User: The target is a bacterioferritin from Halobacteroidaceae, or possibly one domain of it, and my design is an 81-residue minibinder. What is the site like?

Target sequence: MNKKLLLASLNWFYTLELEQVTLYEEQHRASNDDYIKEVLKHLADVEKGHVENIKKSIRELGSEPSRVGEIIGPIFGKPFSELTTMFGTVNLFNINILLESRAAHDYYKLINEVKDQGLLDVLIRNSIEEDMHRSWFVEQKRQLNKKKFKGQI

Starting binder: MEEEREKRRKTEDLIRQALELVSEYLDEIEDMTEKVKEKRRKTDDPETDEELLKKAVKFFSRILDKLEPLVMPIVIAELEQ

Backbone model:
């Protein structure tokens, strides 16, 4: 695989992971349910771990994390405290599911092109964690829909 | 020299497009916020905002689809400096 293309892909992940960190922190700040707040804080912390292991991988390749990715990523997460207040915490999880699905898809694409075992371990581990997060968001939406149905009967 | 100037111009164009995408995103978020506020003045049910939420999800999906093809060439240009 071309080293420049690999570094560009890793910096796209860096951008996406920063977006997710900021987004989960904003949702955590705006959410009122104690259980959901605690899980969102934990998810933000896991995504910070992803940021750090991607940065380490970029540096092991002899480069530095992109300044453009570092600036752009958080911007897309910042409005989520306001959006959470407007739409409701669990209703907004449709966007979280989209992000986790996109991240997992993008990790899967890169995993098929990487031969270095150390980098593969990072990408696979991050991908599995993203899929676990997606499943939790899906379950929260399922529980909300169940409550709405019961309330209408 | 000519090649270097062309690369810089292409990079500046990509950055401008990324900034335009950021502006489009923030403007749409503001517009959604105003629509939700106005709708809630008429009803007290956040669940009546389902149609606006579906539009928000589709909009965010479009933003992601536009962002990746801007970010990756910008990163490549950074690496070539």
């Amino acid at each position: 695989m071309n080293k420049k293309l690999l570094l560009a892909s890793l910096n796209w992940f860096y951008t996406l992971e920063l977006e997710q960190v900021t987004l989960y922190e904003e949702q955590h700040r705006a959410s009122n349910d104690d259980y959901i707040k605690e899980v969102l804080k934990h998810l933000a912390d896991v995504e910070k771990g992803h940021v750090e292991n991607i940065k380490k991988s970029i540096r092991e390749l002899g480069s530095e994390p992109s300044r453009v990715g570092e600036i752009i990523g958080p911007i897309f997460g910042k409005p989520f405290s306001e959006l959470t207040t407007m739409f409701g915490t669990v209703n907004l999880f449709n966007i979280n599911i989209l992000l986790e699905s996109r991240a997992a898809h993008d990790y899967y694409k890169l995993i098929n092109e990487v031969k270095d075992q150390g980098l593969l371990d990072v990408l696979i581990r991050n991908s599995i964690e993203e899929d676990m997060h997606r499943s939790w968001f899906v379950e929260q939406k399922r529980q909300l829909n169940k409550k709405k149905f019961k309330g209408q009967i | 020299m000519e090649e270097e100037r062309e690369k810089r111009r292409k990079t500046e164009d990509l950055i401008r497009q990324a900034l335009e995408l950021v502006s489009e995103y923030l403007d749409e978020i503001e517009d959604m916020t105003e629509k939700v506020k106005e709708k809630r003045r008429k009803t007290d049910d956040p669940e009546t905002d389902e149609e606006l939420l579906k539009k928000a999800v589709k909009f965010f999906s479009r933003i992601l689809d536009k962002l990746e093809p801007l970010v990756m060439p910008i990163v490549i240009a950074e690496l070539e400096q």

Advisor: The site is mostly helical and hydrophobic. The binder's first helix lies along target Phe76, Pro79 and Met86, while its second runs from target Phe87 past Leu99, Arg102 and Trp12 to Lys4. All structures and binding outcomes here are computed, with nothing measured experimentally.

User: Each candidate makes substitutions in the running best binder, initially the starting design. What is the expected effect of valine 36 to threonine, leucine 53 to glycine and glutamate 68 to alanine?

Advisor: They are expected to diminish binding, so the starting design stays. Binder Leu53 rests against target Phe87, Asn91 and Leu92, whereas glycine only grazes the first two. Binder Ala68 loses the salt bridge to target Arg102, while Thr36 keeps valine's contacts. Either loss could contribute.

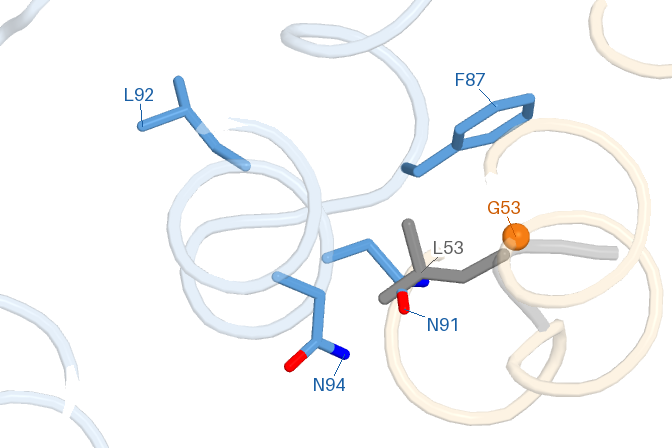
Leucine 53 to glycine, with the old side chain gray, the new residue orange, and target Phe87, Asn91, Leu92 and Asn94 blue. Only one of the repeated predictions is pictured each time, with dashes for its possible hydrogen bonds; the text counts only contacts that most of the models share.

User: Evaluate the effect of valine 57 to tyrosine on affinity.

Advisor: Predicted affinity increases, and this becomes the running best. Valine touches target Asn94, while tyrosine reaches target Leu98 and Leu99, a hydrophobic patch that probably suits a broad ring. Elsewhere, binder Thr11 gains contact with target Arg67, and binder Ile15 with target Val68 and Ile71.

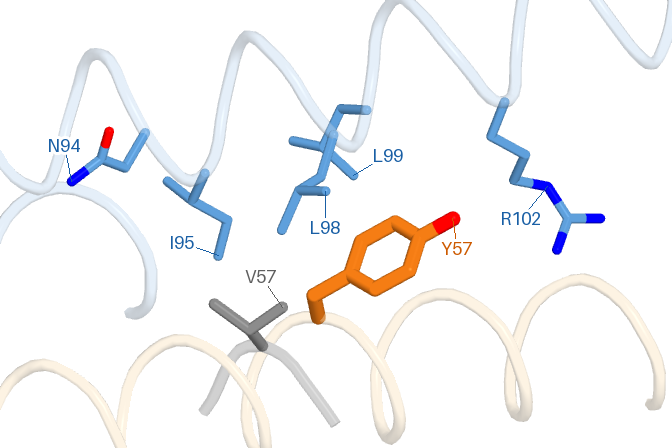
Valine 57 to tyrosine, beside target Asn94, Leu98 and Leu99.

User: Verdict on isoleucine 15 to histidine, tyrosine 25 to isoleucine and methionine 72 to serine?

Advisor: Strongly detrimental, by prediction. Histidine loses the hold that binder Ile15 has on target Arg67, Val68 and Ile71. Binder Ser72 leaves target Trp12 and scarcely reaches target Ala8, while binder Ile25 still meets target Phe76. Losing hydrophobic packing on both helices is a plausible cause.

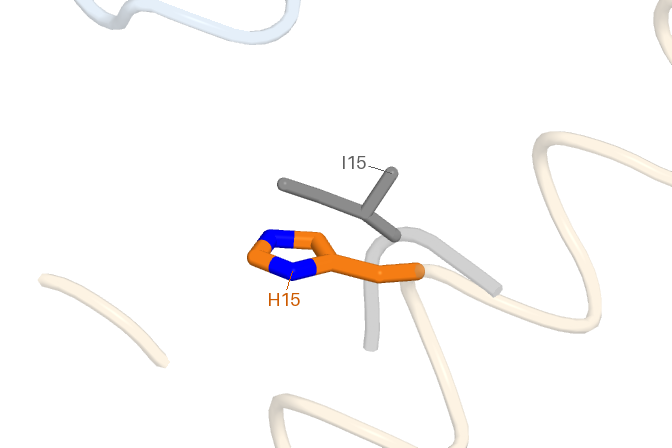
Isoleucine 15 to histidine, with the old binder laid onto the new pose.

User: Say whether methionine 32 to valine, alanine 56 to serine and isoleucine 74 to leucine raise binding.

Advisor: They do in the prediction, and all three join Tyr57 in the running best. Their own contacts don't explain it: binder Val32 loses target Leu83, binder Ser56 keeps target Leu83 and Phe87, and binder Leu74 only brushes target Val68. The benefit may be indirect, as binder Leu19 and Leu64 gain target Ile71 and Phe80, respectively.

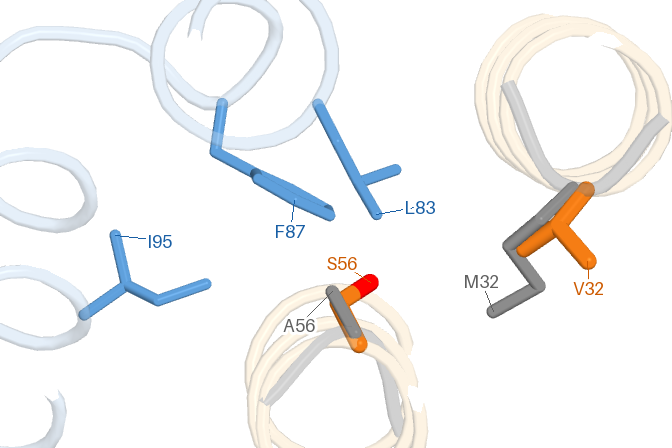
Alanine 56 to serine and methionine 32 to valine, with target Leu83, Phe87 and Ile95.

User: Would isoleucine 29 to valine be worth keeping?

Advisor: No, predicted binding declines with it. Binder Ile29 spans target Phe76, Pro79 and Phe80, but valine reaches only the proline. Isoleucine's extra carbon seems to supply the reach needed for the two aromatic rings.

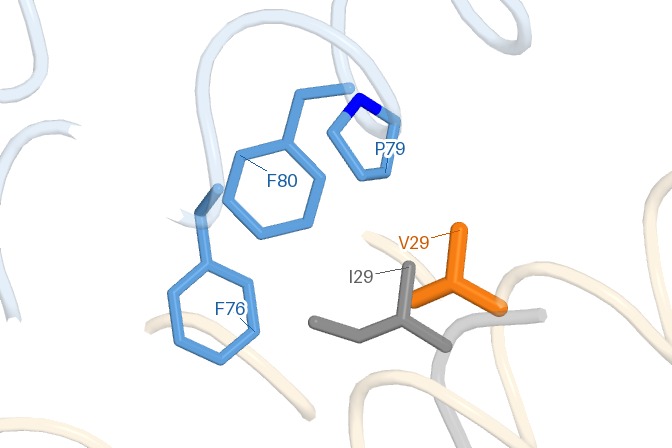
Isoleucine 29 to valine, beside target Phe76, Pro79 and Phe80.

User: Is the leucine 79 to glutamate candidate a poorer binder than the running best?

Advisor: Yes, it is predicted to be poorer. Leucine lies against target Leu7 and Ala8. Glutamate keeps the former and hydrogen-bonds to target Ser63, which apparently does not repay the lost packing and a charge beside nonpolar residues.

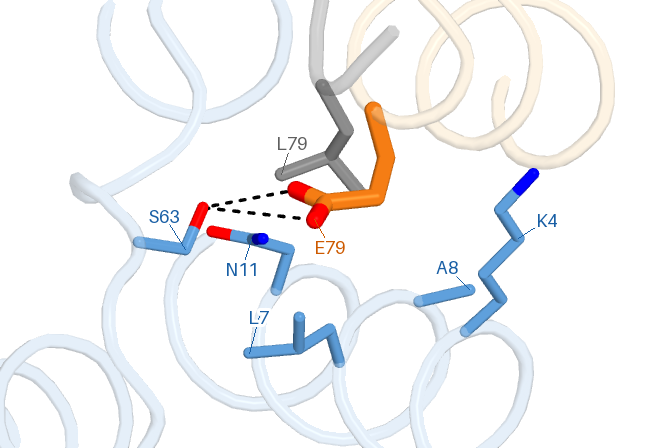
Leucine 79 to glutamate, near target Leu7, Ala8 and Ser63.

User: What is the expected effect of alanine 18 to leucine?

Advisor: It is expected to have essentially no effect, so alanine stays. Both residues touch target Ile72. Binder Val22 and Tyr25 gain contacts while binder Thr11 and Ile15 lose some, suggesting that the extra bulk merely redistributes packing along the helix.

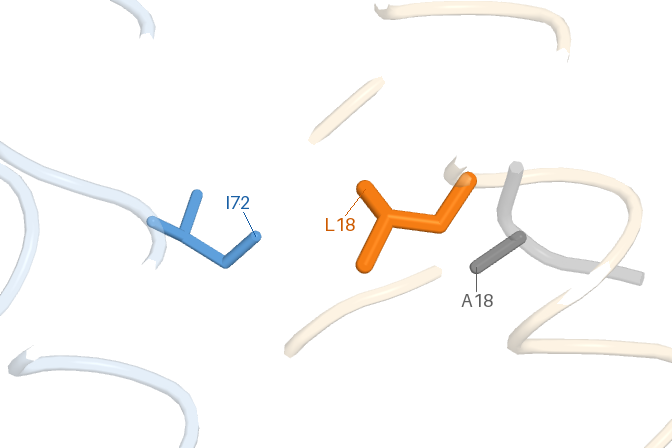
Alanine 18 to leucine beside target Ile72, with the old binder laid onto the new pose.

User: Evaluate tyrosine 25 to methionine, threonine 33 to tyrosine and lysine 37 to tyrosine.

Advisor: Computed affinity decreases. Binder Met25 retains target Phe76, and binder Tyr33 adds target Glu82 and Leu83, but binder Tyr37 largely lets go of target Met86. Binder Ile29 and Leu53 also lose contacts, so the new rings may disturb packing elsewhere.

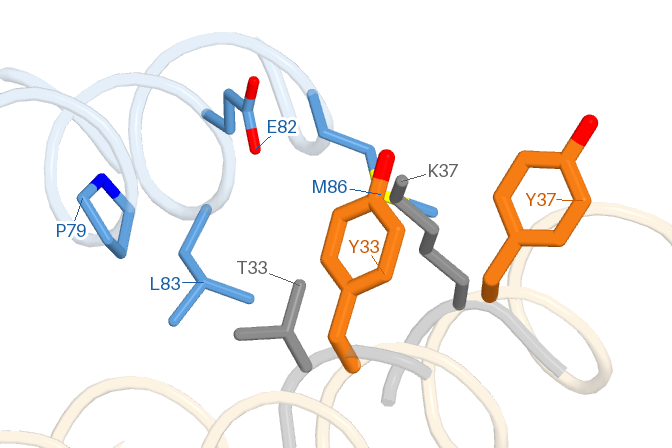
Threonine 33 to tyrosine and lysine 37 to tyrosine, with target Glu82, Leu83 and Met86.

User: Verdict on arginine 40 to phenylalanine?

Advisor: Neutral in the prediction, so arginine stays. Both side chains lean on target Phe87, but only arginine hydrogen-bonds to the backbone of target Met86. That bond appears dispensable when an aromatic ring takes over the packing.

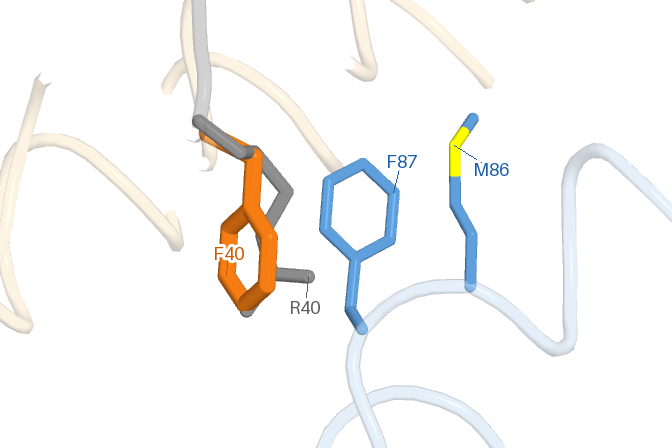
Arginine 40 to phenylalanine, beside target Met86 and Phe87.

User: Say whether glutamate 68 to valine raises binding.

Advisor: It doesn't; it lowers predicted binding. Either residue contacts target Trp12, so the local packing offers little explanation. Elsewhere, binder Ser61 loses a hydrogen bond to target Arg102, and binder Tyr25 leaves target Phe76. Losing a negative charge near that arginine, or valine's weaker preference for helices, might contribute.

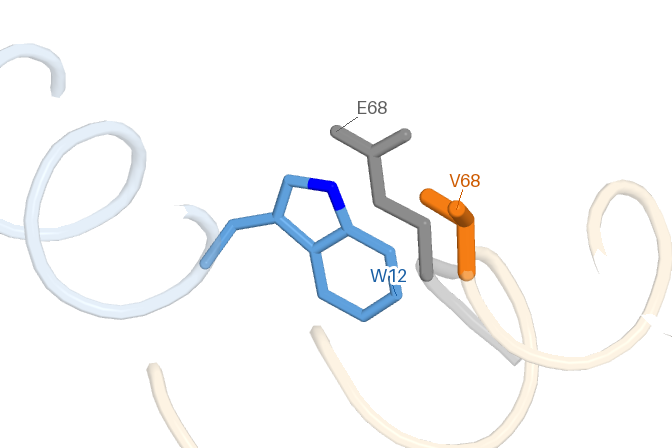
Glutamate 68 to valine, beside target Trp12.

User: Would leucine 14 to isoleucine, lysine 37 to isoleucine and glutamate 80 to lysine be worth keeping?

Advisor: No, modelled binding declines with them. Binder positions 14 and 37 keep much the same contacts, but binder Lys80 replaces a salt bridge to target Lys4 with two neighbouring positive charges. Repulsion is a reasonable suspect, though this candidate doesn't isolate it.

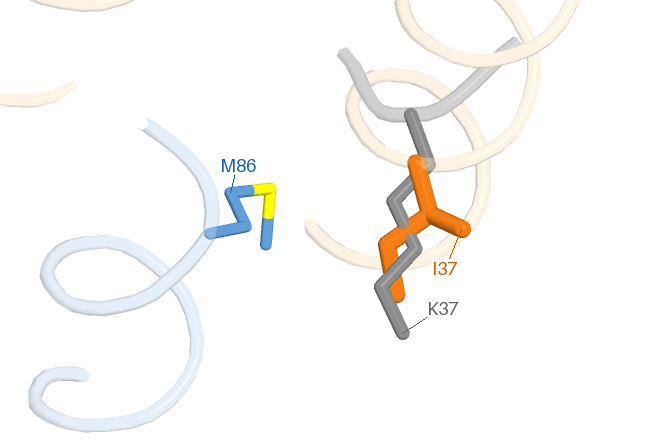
Lysine 37 to isoleucine, beside target Met86.

User: Do valine 22 to alanine, phenylalanine 60 to tryptophan and isoleucine 63 to valine make a poorer binder than the running best?

Advisor: Yes, a far poorer one by prediction. Binder Ala22 loses target Ile72. Binder Trp60 gains target Pro79 but gives up target Thr84 and Leu99, while binder Val63 adds target Phe76. Resizing three hydrophobic side chains together probably spoils the fit.

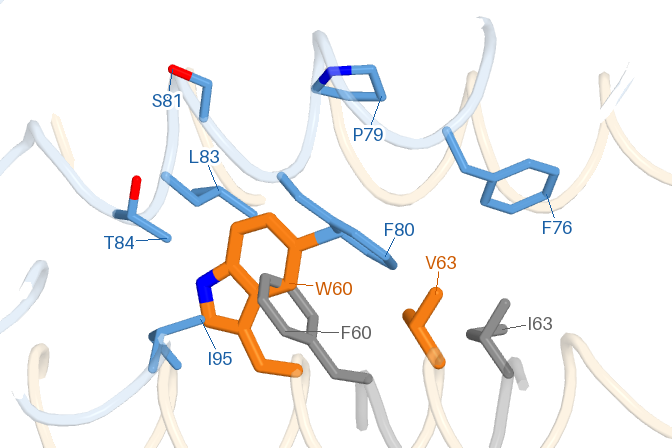
Phenylalanine 60 to tryptophan and isoleucine 63 to valine, among target Phe76, Pro79, Phe80, Leu83 and Ile95.

User: What is the expected effect of isoleucine 15 to glutamine, valine 71 to tyrosine and methionine 72 to leucine?

Advisor: They are expected to diminish binding greatly. Binder Tyr71 keeps target Trp12 and adds hydrogen bonds to target Thr15 and the backbone of target Asn11, while binder Leu72 keeps target Ala8. However, the pose shifts, binder Gln15 has no stable contact, and binder Ala18 and Leu19 leave target Ile72. The new bonds seemingly cannot offset that lost packing.

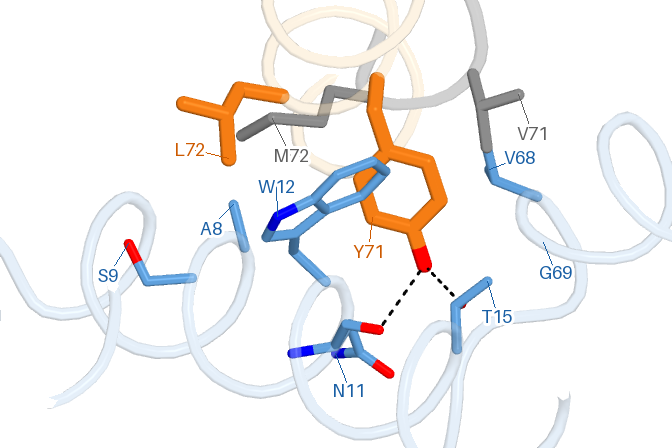
Valine 71 to tyrosine and methionine 72 to leucine, with target Ala8, Asn11, Trp12 and Thr15.

User: Evaluate isoleucine 15 to leucine, valine 22 to alanine and tyrosine 57 to histidine.

Advisor: Predicted affinity decreases sharply. Binder Leu15 preserves isoleucine's contacts, but binder Ala22 trades target Ile72 and Phe76 for Ile75. Binder His57 keeps target Leu98 while exchanging target Leu99 and Arg102 for Asn94. Those two smaller side chains may cover the hydrophobic surface less well.

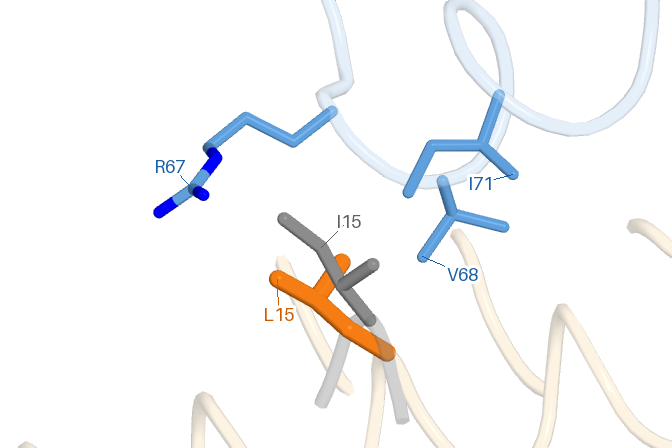
Isoleucine 15 to leucine, beside target Arg67, Val68 and Ile71.

User: Verdict on arginine 40 to methionine, leucine 67 to lysine and glutamate 78 to lysine?

Advisor: Predicted to be strongly detrimental, with a pose too uncertain to read contacts from. In the running best, binder Leu67 sits against target Trp12 and Phe76, and binder Glu78 hydrogen-bonds to target Ser66 and the backbone of target Arg67 and Val68. Lysine plausibly suits neither place, since it is costly to bury and cannot accept hydrogen bonds as glutamate does.

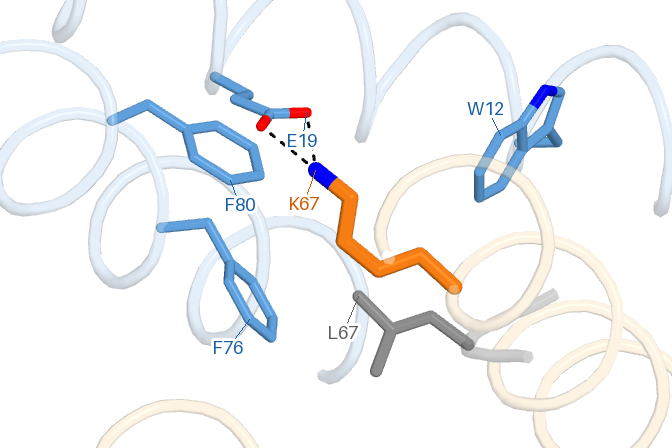
Leucine 67 to lysine, with target Trp12, Glu19, Phe76 and Phe80.

User: Say whether tyrosine 57 to phenylalanine raises binding.

Advisor: It doesn't; predicted binding is flat, and tyrosine stays. Phenylalanine keeps target Leu98, Leu99 and Arg102 and adds target Ile95. This suggests that the advantage over valine comes from the ring, with little owed to the hydroxyl.

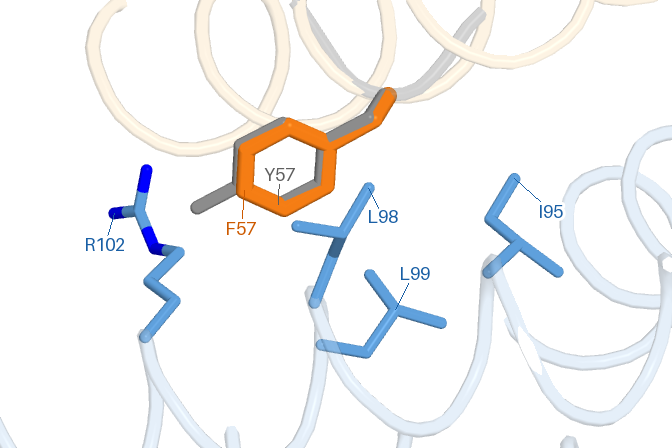
Tyrosine 57 to phenylalanine, beside target Ile95, Leu98, Leu99 and Arg102.

User: Would valine 75 to serine be worth keeping?

Advisor: No, computed binding declines steeply with it. Binder Val75 nestles among target Asn11, Ser66 and Val68, while serine touches only the asparagine. Such a large effect from one substitution suggests that this small recess needs nonpolar filling.

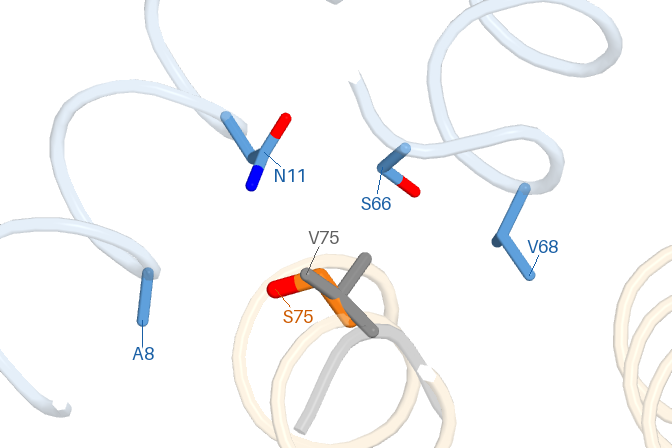
Valine 75 to serine, among target Ala8, Asn11, Ser66 and Val68.

User: Do tyrosine 57 to phenylalanine, glutamate 78 to phenylalanine and glutamate 80 to histidine make a poorer binder than the running best?

Advisor: Yes, it is predicted to be much poorer. Binder Phe78 touches target Val68 but forfeits glutamate's hydrogen bonds, and binder His80 loses the salt bridge to target Lys4. Since binder Phe57 is neutral alone, replacing one or both glutamates is the likely cause.

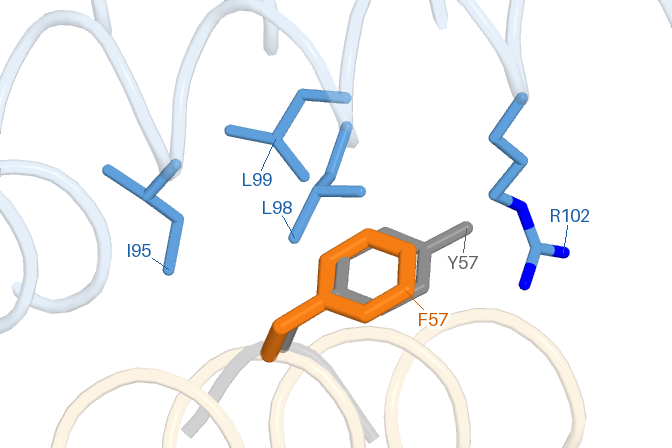
Tyrosine 57 to phenylalanine, with target Ile95, Leu98, Leu99 and Arg102.

User: What is the expected effect of phenylalanine 60 to histidine?

Advisor: It is expected to leave binding about the same, so phenylalanine stays. Binder Phe60 contacts target Phe80, Leu83, Thr84, Ile95 and Leu99. Histidine keeps only the first but hydrogen-bonds to target Glu19, which may compensate for the lost packing.

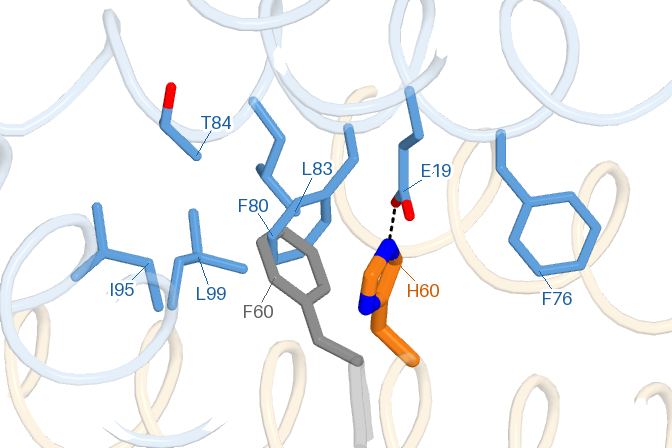
Phenylalanine 60 to histidine, with target Glu19, Phe80, Leu83, Ile95 and Leu99.

User: Which design is best overall?

Advisor: The one carrying methionine 32 to valine, alanine 56 to serine, valine 57 to tyrosine and isoleucine 74 to leucine. It is predicted to bind better than the start, and its interface is modelled with confidence.

Final binder: MEEEREKRRKTEDLIRQALELVSEYLDEIEDVTEKVKEKRRKTDDPETDEELLKKSYKFFSRILDKLEPLVMPLVIAELEQ

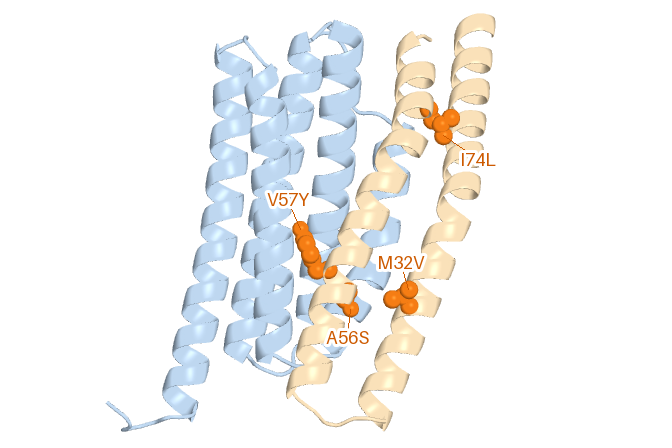
The whole final complex, with the target pale blue, the binder pale orange, and side chains that differ from the start as orange spheres.

User: What does this target want from a binder?

Advisor: The predictions favor well-fitted hydrophobic side chains along both helices. Single substitutions give the clearest evidence: tyrosine or phenylalanine at binder position 57 over target Leu98 and Leu99, binder Ile29 reaching target Phe76 and Phe80, binder Val75 beside target Val68, and binder Leu79 against target Leu7 and Ala8. Glutamate is also favored over valine at binder position 68.

Combined substitutions suggest, less certainly, keeping binder Ile15, Val22, Leu53 and Leu67 for packing, Glu78 for hydrogen bonds around target Ser66, and binder Glu80 opposite target Lys4. There is some freedom elsewhere, as the binder tolerates Leu18, Phe40 or His60 individually.

The predictions argue against shrinking the fitted aliphatic side chains, making them polar, or placing a positive charge beside target Lys4. They also caution against giving up packing for a new hydrogen bond, an exchange that at best breaks even in these candidates.